Antibody Fv variants against a cyanobacterial gamma-glutamylcyclotransferase AIG2-like domain-containing protein

Target sequence: MIRVFVYGTLQPGERFHRPYCGDRVQVQGPALAPGRLYHLPRLNYPAMTQEPGWVRGVILGFESPEAFVKLDQLEGCRRDRPSEENEYNRLEIEVFDSQSPARSLGRVWTYYMSRQRVHNYGGIWLPEGVWHEGQLPQF

Starting Fv: VH: EVQLVQSGAEVKKPGASVKVSCKASGYTSTDNYIHWVRQAPGQGLEWIGGILPGYGNAIYRRKFQGRVTMTADTSTSTVYMELSSLRSEDTAVYYCAREDPYALDYWGQGTLVTVSS VL: DVQVTQSPSSLSASVGDRVTITCRSSQSIQESDGDNDLSWYLHKPGKAPQLLIYEASNRASGVPDRFSGSGSGTDFTLTISSLQPEDFATYYCMQLRNATFTFGQGTKVEIK

Modelled complex:
Amino acid sequence: MIRVFVYGTLQPGERFHRPYCGDRVQVQGPALAPGRLYHLPRLNYPAMTQEPGWVRGVILGFESPEAFVKLDQLEGCRRDRPSEENEYNRLEIEVFDSQSPARSLGRVWTYYMSRQRVHNYGGIWLPEGVWHEGQLPQF
Amino acid sequence: EVQLVQSGAEVKKPGASVKVSCKASGYTSTDNYIHWVRQAPGQGLEWIGGILPGYGNAIYRRKFQGRVTMTADTSTSTVYMELSSLRSEDTAVYYCAREDPYALDYWGQGTLVTVSS
Amino acid sequence: DVQVTQSPSSLSASVGDRVTITCRSSQSIQESDGDNDLSWYLHKPGKAPQLLIYEASNRASGVPDRFSGSGSGTDFTLTISSLQPEDFATYYCMQLRNATFTFGQGTKVEIK
Repeated sequence: MIRVFVYGTLQPGERFHRPYCGDRVQVQGPALAPGRLYHLPRLNYPAMTQEPGWVRGVILGFESPEAFVKLDQLEGCRRDRPSEENEYNRLEIEVFDSQSPARSLGRVWTYYMSRQRVHNYGGIWLPEGVWHEGQLPQF
Repeated sequence: EVQLVQSGAEVKKPGASVKVSCKASGYTSTDNYIHWVRQAPGQGLEWIGGILPGYGNAIYRRKFQGRVTMTADTSTSTVYMELSSLRSEDTAVYYCAREDPYALDYWGQGTLVTVSS
Repeated sequence: DVQVTQSPSSLSASVGDRVTITCRSSQSIQESDGDNDLSWYLHKPGKAPQLLIYEASNRASGVPDRFSGSGSGTDFTLTISSLQPEDFATYYCMQLRNATFTFGQGTKVEIK
């Protein structure tokens, strides 16, 4: 079982969940990941950085590593080039229970964007660490 | 001018708790993480954790998880760090510091906490 | 956790000397998110630490131009081109990796 933390368009009910996760994905429930969450208004999707903070999202389970082919394509991630050339980088991290942040849920994969790239895209910090399309603050 | 002013020195016994305050001025204190860093005698700097005052969200280094609690009072522009179950190795100078991206740009004057029998 | 190691742990130098301090992260470049999130601090006994360099190479406001930072990935360097009497202190690098700030163990720069 390959586990992936998602926080944006790949969340259940969001735009890219079904096209990229397929019918065999297991929704394992909510979680917290260490990082900060930004909305990229010109791109209309979010990014998570490795800054201190909390991001709220969902753990998805996949039967095999073949899931990464589609996910990496969506995220502009290639593992055969320097990480600074990627849109997002896939990293393995520890995630935590959304109700009890001291409780580890183990290690999962997720996609991070560099803070520099977020800045270059005009990212808007979401201090509550929650992203849903159509529920974003304006201004 | 940005200032971080900390509470005074403390002497505690093993097993007790200590709560150190850090009052911010010269900027909007809800907009930046405030981090806590300590230095034990003869040791280097060690990051403990941080809090975003406007949201009360705190993140802690795993070593301190379960013993540290960070809180904020936005009406007084003050953050607090409470460390419980004190041990002699917790004797250190404790600093608060403001994050302004990637770095800790303004630091409090430090608070000496001494844990002795 | 990412390990951050400074070299040397201490050094003796005279006013006017060029001093170089290195900072190395245990995290490989292939496990990086592509950021150079490293800063340098000066710390004297009884004083608060002082930010010198952020994002590997940018001098903080009011920091003299004798201080410069360089490097990327896992290896970073602080250089003091001509050491002044006020520069005798302990220097720390700090990396931001995995949503965690991690300090190097420090480098003490002593007179002589």

Antibody residues are marked HC (heavy chain) or LC (light chain), and unmarked residues belong to the target. Numbering is sequential along each chain, with no antibody scheme applied. All structures and effects were computed by comparing predicted interfaces, and none was measured.

In the starting model, the Fv sat over the target loop from Q50 to G53 and the strands beside it. HC H35, HC I59, LC L96 and LC F101 gathered around P52, while the backbones of LC A99 and HC A58 hydrogen-bonded to Q50 and W54, respectively. HC Y33 lay against R36 and W125, HC E99 formed a salt bridge with R36, and CDR-H2 reached over W125, P127 and E128. At another part of the site, LC D35 and HC Y102 met R115.

Each trial made an edit to the baseline, meaning the best design up to that point, and was judged against it.

Trial 1. LC N98L was predicted to be beneficial. The asparagine in CDR-L3 had hydrogen-bonded to Q50. Leucine held Q50 through its backbone and laid its side chain against Q50 and Y112, which suggested that this spot suited a nonpolar group. Elsewhere, LC D33 gained a hydrogen bond to Q50, LC E55 gained a salt bridge to R115, and HC Y33 took up contact with P52 as HC I59 lost it. The edit entered the baseline.

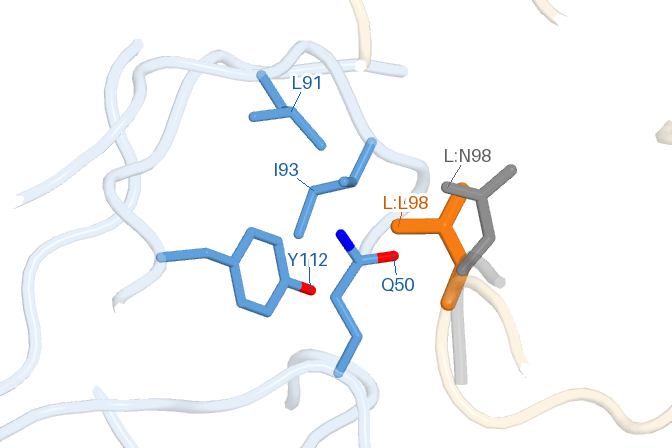
LC N98L beside Q50, L91, I93 and Y112, with the old side chain gray, the new one orange and target residues blue. These views use one predicted model apiece and draw its polar contacts as dashes; the text counts only contacts that most of the models share.

Trial 2. The predicted effect of HC L52F was negative. Leucine in CDR-H2 had rested on W125, and phenylalanine reached P127 as well, but the salt bridge between LC E55 and R115 disappeared. The larger ring may have shifted how the Fv sat, gaining local contact at a cost across the interface. Leucine stayed.

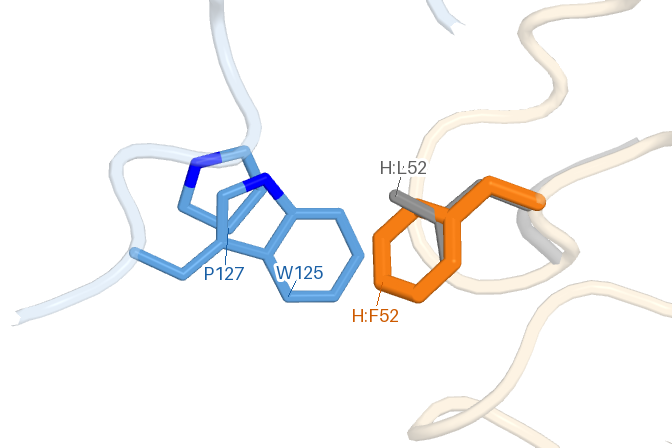
HC L52F with target residues W125 and P127.

Trial 3. HC Y102F was predicted to be neutral. Either ring at this CDR-H3 position leaned on R115, so the tyrosine hydroxyl appeared to add little. A hydrogen bond from LC S32 to S83 was lost with no evident penalty, and the baseline did not change.

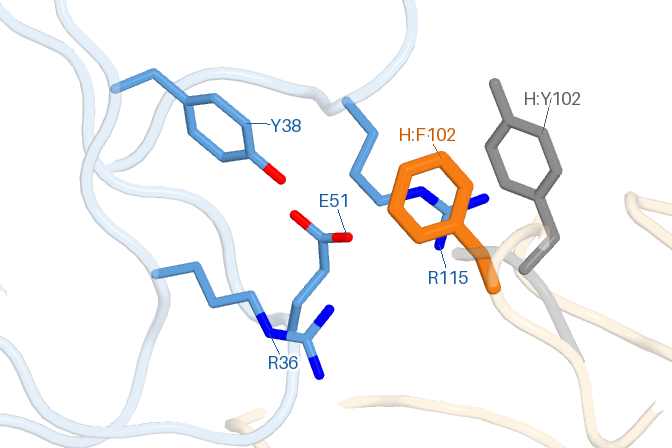
HC Y102F with target residues R36, Y38, E51 and R115.

Trial 4. HC Y55L was predicted to be tolerated, with no gain. Leucine covered P127 and E128 as the CDR-H2 tyrosine had, which suggested that this target loop did not need an aromatic partner. The edit was not carried forward.

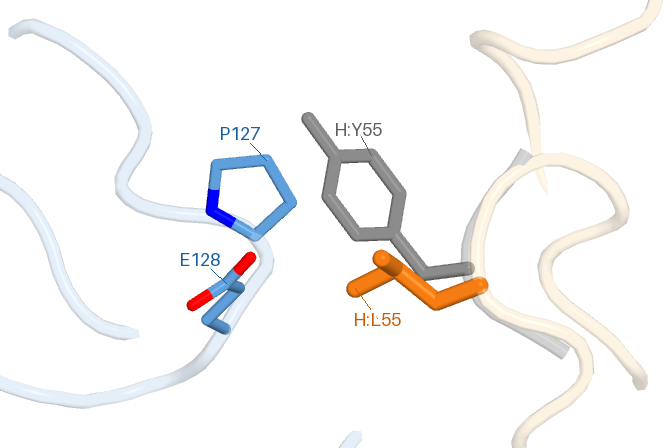
HC Y55L next to the target's P127 and E128.

Trial 5. HC Y33N was predicted to be severely damaging and was dropped. The CDR-H1 tyrosine had spanned R36, P52 and W125. With asparagine, the Fv could not be placed reliably on the target, so there were no new contacts to interpret. A short, polar amide was probably a poor substitute for a large side chain lying against proline and tryptophan rings.

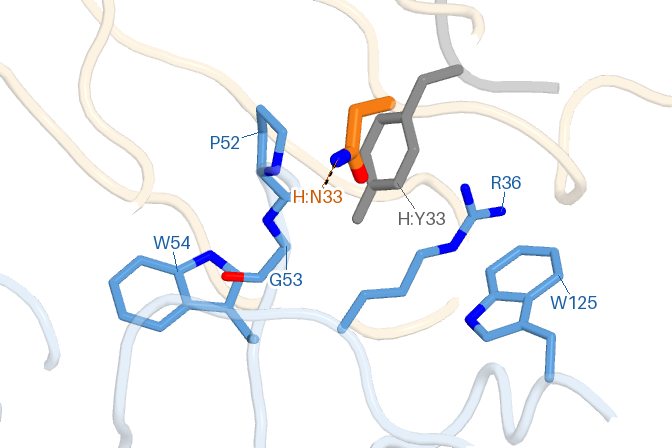
HC Y33N with target residues R36, P52, G53, W54 and W125.

Trial 6. The LC D35Y variant was expected to be a weaker binder. Aspartate in CDR-L1 had fitted against S114 and R115 and hydrogen-bonded to the R115 backbone, whereas tyrosine only grazed R115 and Q116. LC S32 and LC G34 also lost their hydrogen bonds to S83, and HC I59 replaced HC Y33 against P52. A small carboxylate suits an exposed backbone NH at the start of a helix, and the bulky ring probably could not reproduce that fit. Aspartate was retained.

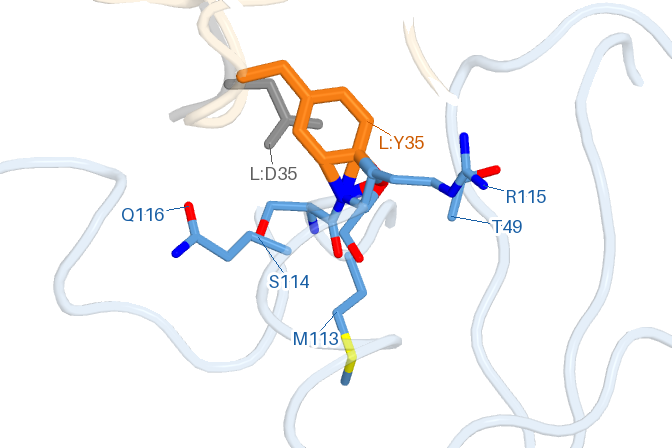
LC D35Y with T49 and the target stretch from M113 to Q116.

Trial 7. LC D35Q was predicted to be harmful and was set aside. Glutamine lost the bond to the R115 backbone and made only glancing contact with R115 and Q116. Its CDR-L1 neighbours traded hydrogen bonds to S83 and Q50 for others to E84 and S114. Since glutamine can also accept hydrogen bonds, the two trials at this position pointed to aspartate's short reach, its charge, or both.

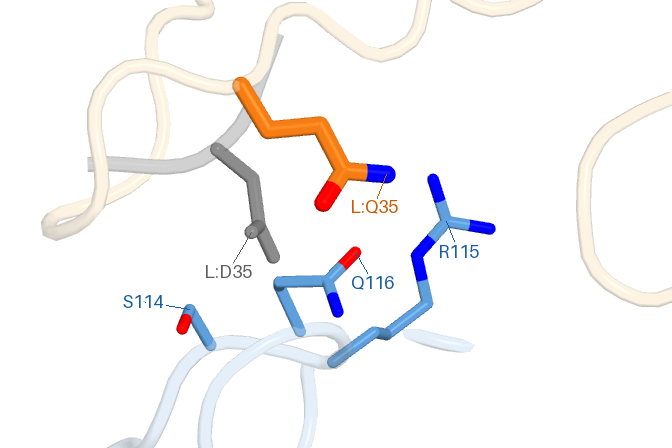
LC D35Q beside target residues S114, R115 and Q116.

Trial 8. LC D33G was predicted to be harmless. This CDR-L1 aspartate had hydrogen-bonded to Q50 and, through its backbone, to N89. Glycine merely brushed those residues, S83 and S114. Other losses included the LC E55 salt bridge to R115 and the LC G34 bond to S83, while LC D37 gained contact with R115. The contacts did not explain why these losses cost so little. The baseline kept aspartate.

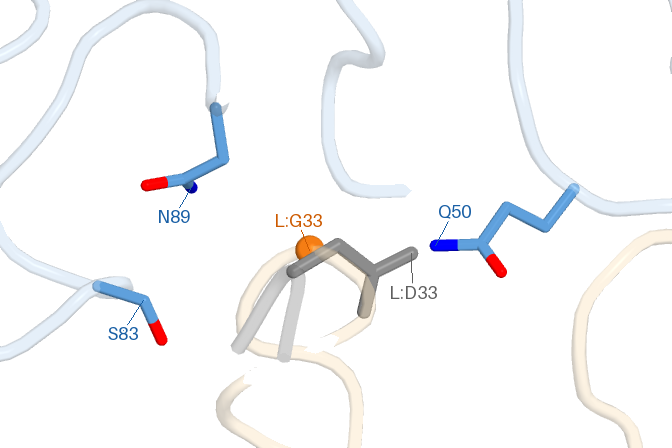
LC D33G with target residues Q50, S83 and N89.

Trial 9. HC Y102A was predicted to be advantageous. Alanine still touched R115 despite its size, and new contacts formed between LC E55 and R115, HC L52 and P127, and LC L98 and I93. Removing only the hydroxyl had made no difference, so the ring itself may have kept the Fv from settling closer. The edit joined LC N98L in the baseline.

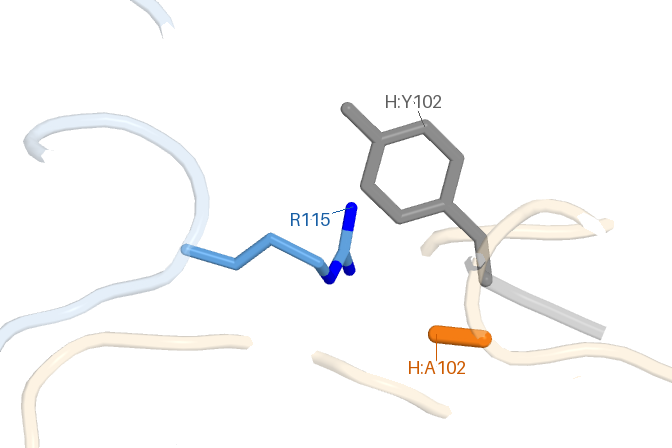
HC Y102A next to the target's R115.

Trial 10. For HC P101L, the predicted effect was positive. Proline and leucine at this CDR-H3 position both had only marginal contact with R115, and the contacts of HC L52 with P127 and HC A102 with R115 were lost. None of this accounted for the gain. One possibility was that removing proline's backbone constraint let the loop sit more comfortably. The edit was carried forward.

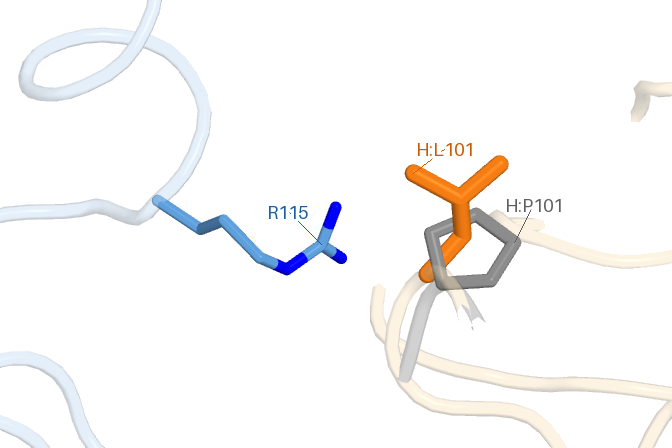
HC P101L with target residue R115.

Trial 11. HC Y33M was predicted to be tolerated. Tyrosine had by now covered R36, P52, G53 and W125, and methionine kept only P52, while HC L52 regained P127 and HC A102 regained R115. Set beside the large loss with asparagine, this suggested that a sizeable hydrophobic group against P52 mattered more than aromaticity. Tyrosine remained in the baseline.

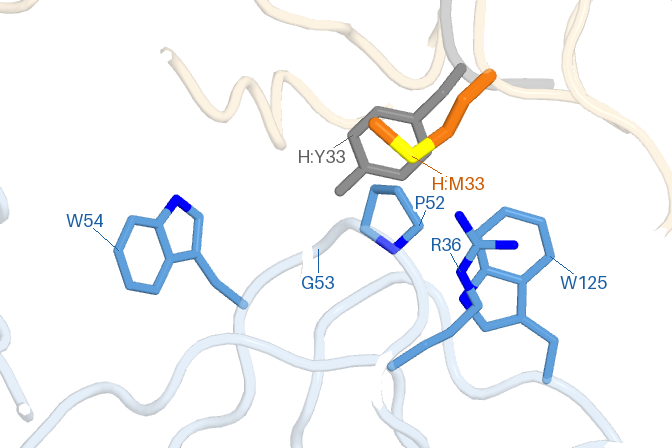
HC Y33M among target residues R36, P52, G53, W54 and W125.

Trial 12. HC D31R was predicted to be neutral and was not kept. Both side chains at this CDR-H1 position only skimmed W125, and no other contact changed. The position was probably too peripheral for even a charge reversal to matter.

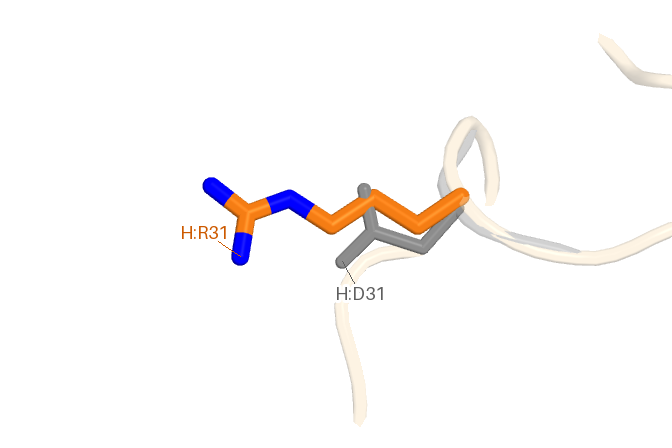
HC D31R, with no target residue near enough to be drawn.

Trial 13. With LC L98I, the Fv was expected to be neither a stronger nor a weaker binder. Isoleucine preserved the backbone hydrogen bond to Q50 and the contact with I93, but rested on P34 in place of Q50 and Y112. The patch seemed to accept either aliphatic shape. Leucine stayed.

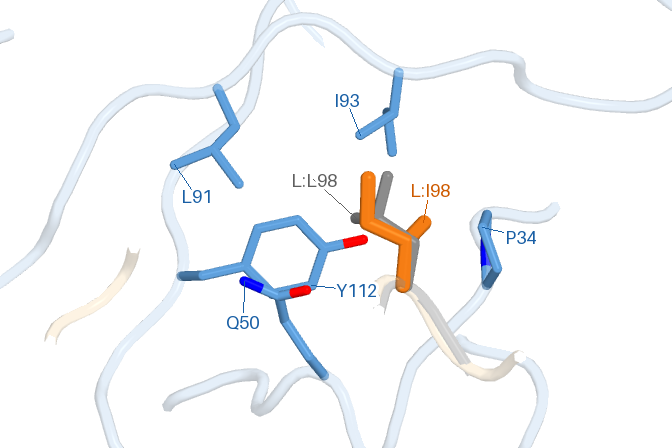
LC L98I with target residues P34, Q50, L91, I93 and Y112.

Trial 14. The predicted effect of HC Y55N was negligible. Where tyrosine had lain over P127 and E128, asparagine stayed against E128 and hydrogen-bonded both to it and to the P127 backbone. New hydrogen bonds often just replace bonds to water, which may be why they brought no advantage here. The baseline was unchanged.

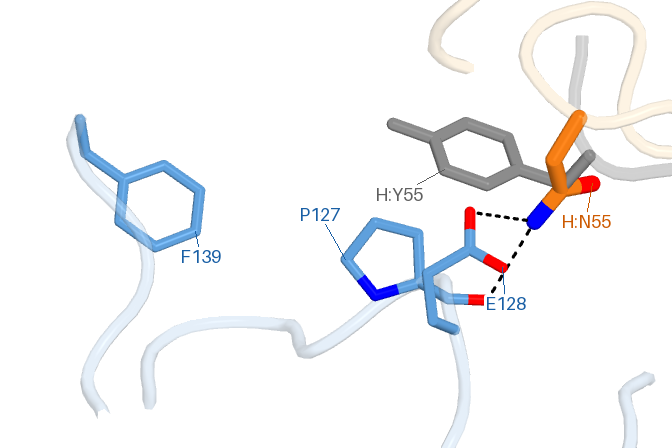
HC Y55N beside the target's P127, E128 and F139.

Trial 15. HC H35F was predicted to be harmless. Phenylalanine met P52 as the CDR-H1 histidine had, and HC I59 gained contact with P52 and G53. A ring against the proline appeared to be enough, with or without histidine's polar nitrogens. Histidine was retained.

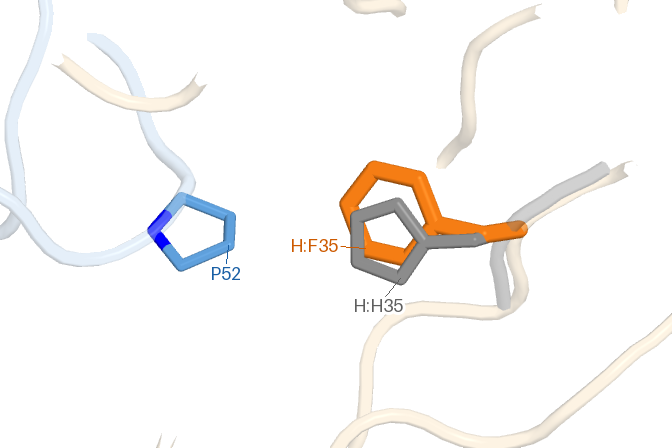
HC H35F with target residue P52.

Trial 16. LC D37E was predicted to be neutral. Both acids at this CDR-L1 position formed a salt bridge with R115. The longer glutamate also lay along the arginine, as HC L101 and HC A102 now did, while LC D35 lost its packing there. With the charge pairing preserved, this reshuffle apparently mattered little, and the edit was not adopted.

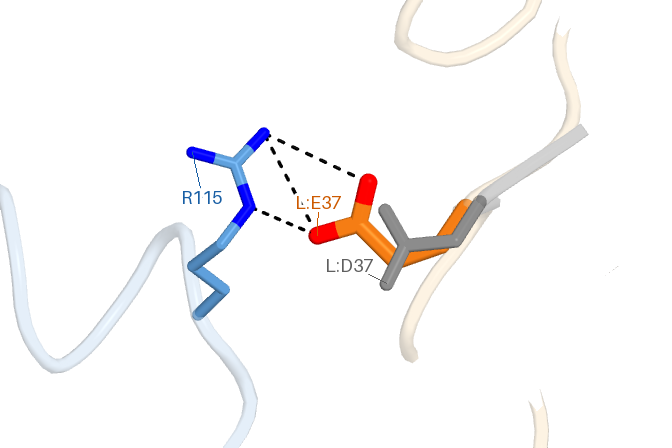
LC D37E next to the target's R115.

Trial 17. HC L101D was predicted to be tolerated but no better, so leucine stayed. Aspartate turned a marginal contact with R115 into a salt bridge, and HC A102 gained packing on that arginine as LC E55 lost it. R115 already had acidic partners, so another may have had little to add. The similar showing of two such different side chains supported the idea that the earlier gain came from removing proline.

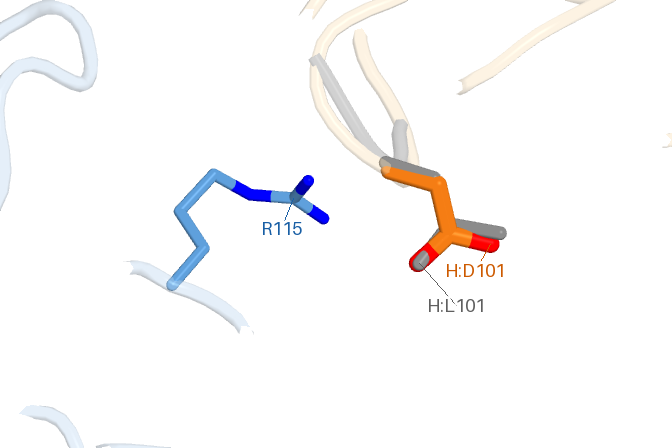
HC L101D with target residue R115.

The best design overall was the baseline reached in trial 10, LC N98L + HC Y102A + HC P101L. It had a confidently modelled interface and was expected to be a much stronger binder than the starting Fv.

Final Fv: VH: EVQLVQSGAEVKKPGASVKVSCKASGYTSTDNYIHWVRQAPGQGLEWIGGILPGYGNAIYRRKFQGRVTMTADTSTSTVYMELSSLRSEDTAVYYCAREDLAALDYWGQGTLVTVSS VL: DVQVTQSPSSLSASVGDRVTITCRSSQSIQESDGDNDLSWYLHKPGKAPQLLIYEASNRASGVPDRFSGSGSGTDFTLTISSLQPEDFATYYCMQLRLATFTFGQGTKVEIK

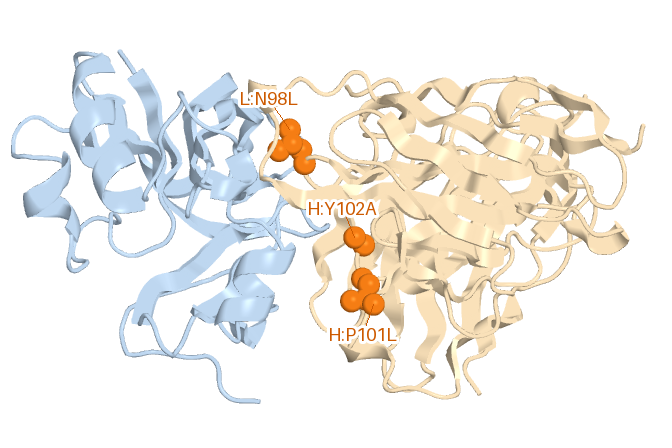
The whole final complex, with the target pale blue, the Fv pale orange and the side chains of LC L98, HC L101 and HC A102 as orange spheres.

For this target, the predictions favored a hydrophobic surround for P52, flanked by backbone hydrogen bonds to Q50 and W54. HC 33 showed the greatest sensitivity and needed a large, mostly nonpolar side chain, either tyrosine or methionine. HC 35 accepted histidine or phenylalanine. At LC 98, leucine or isoleucine near I93 was preferred to asparagine. LC L96 and LC F101 on P52, and the salt bridge from HC E99 to R36, were present in both the starting and final models but were never tested.

Around R115, the predictions favored aspartate at LC 35 bonding to the target backbone, a small residue at HC 102, and leucine or aspartate over proline at HC 101. Either acid served at LC 37. HC 31 and HC 55 were permissive toward the residues tried.

The choices to avoid were asparagine at HC 33, tyrosine or glutamine at LC 35, and aromatic bulk at HC 52 or HC 102. Extra hydrogen bonds around E128 and a further salt bridge to R115 brought no predicted gain in binding.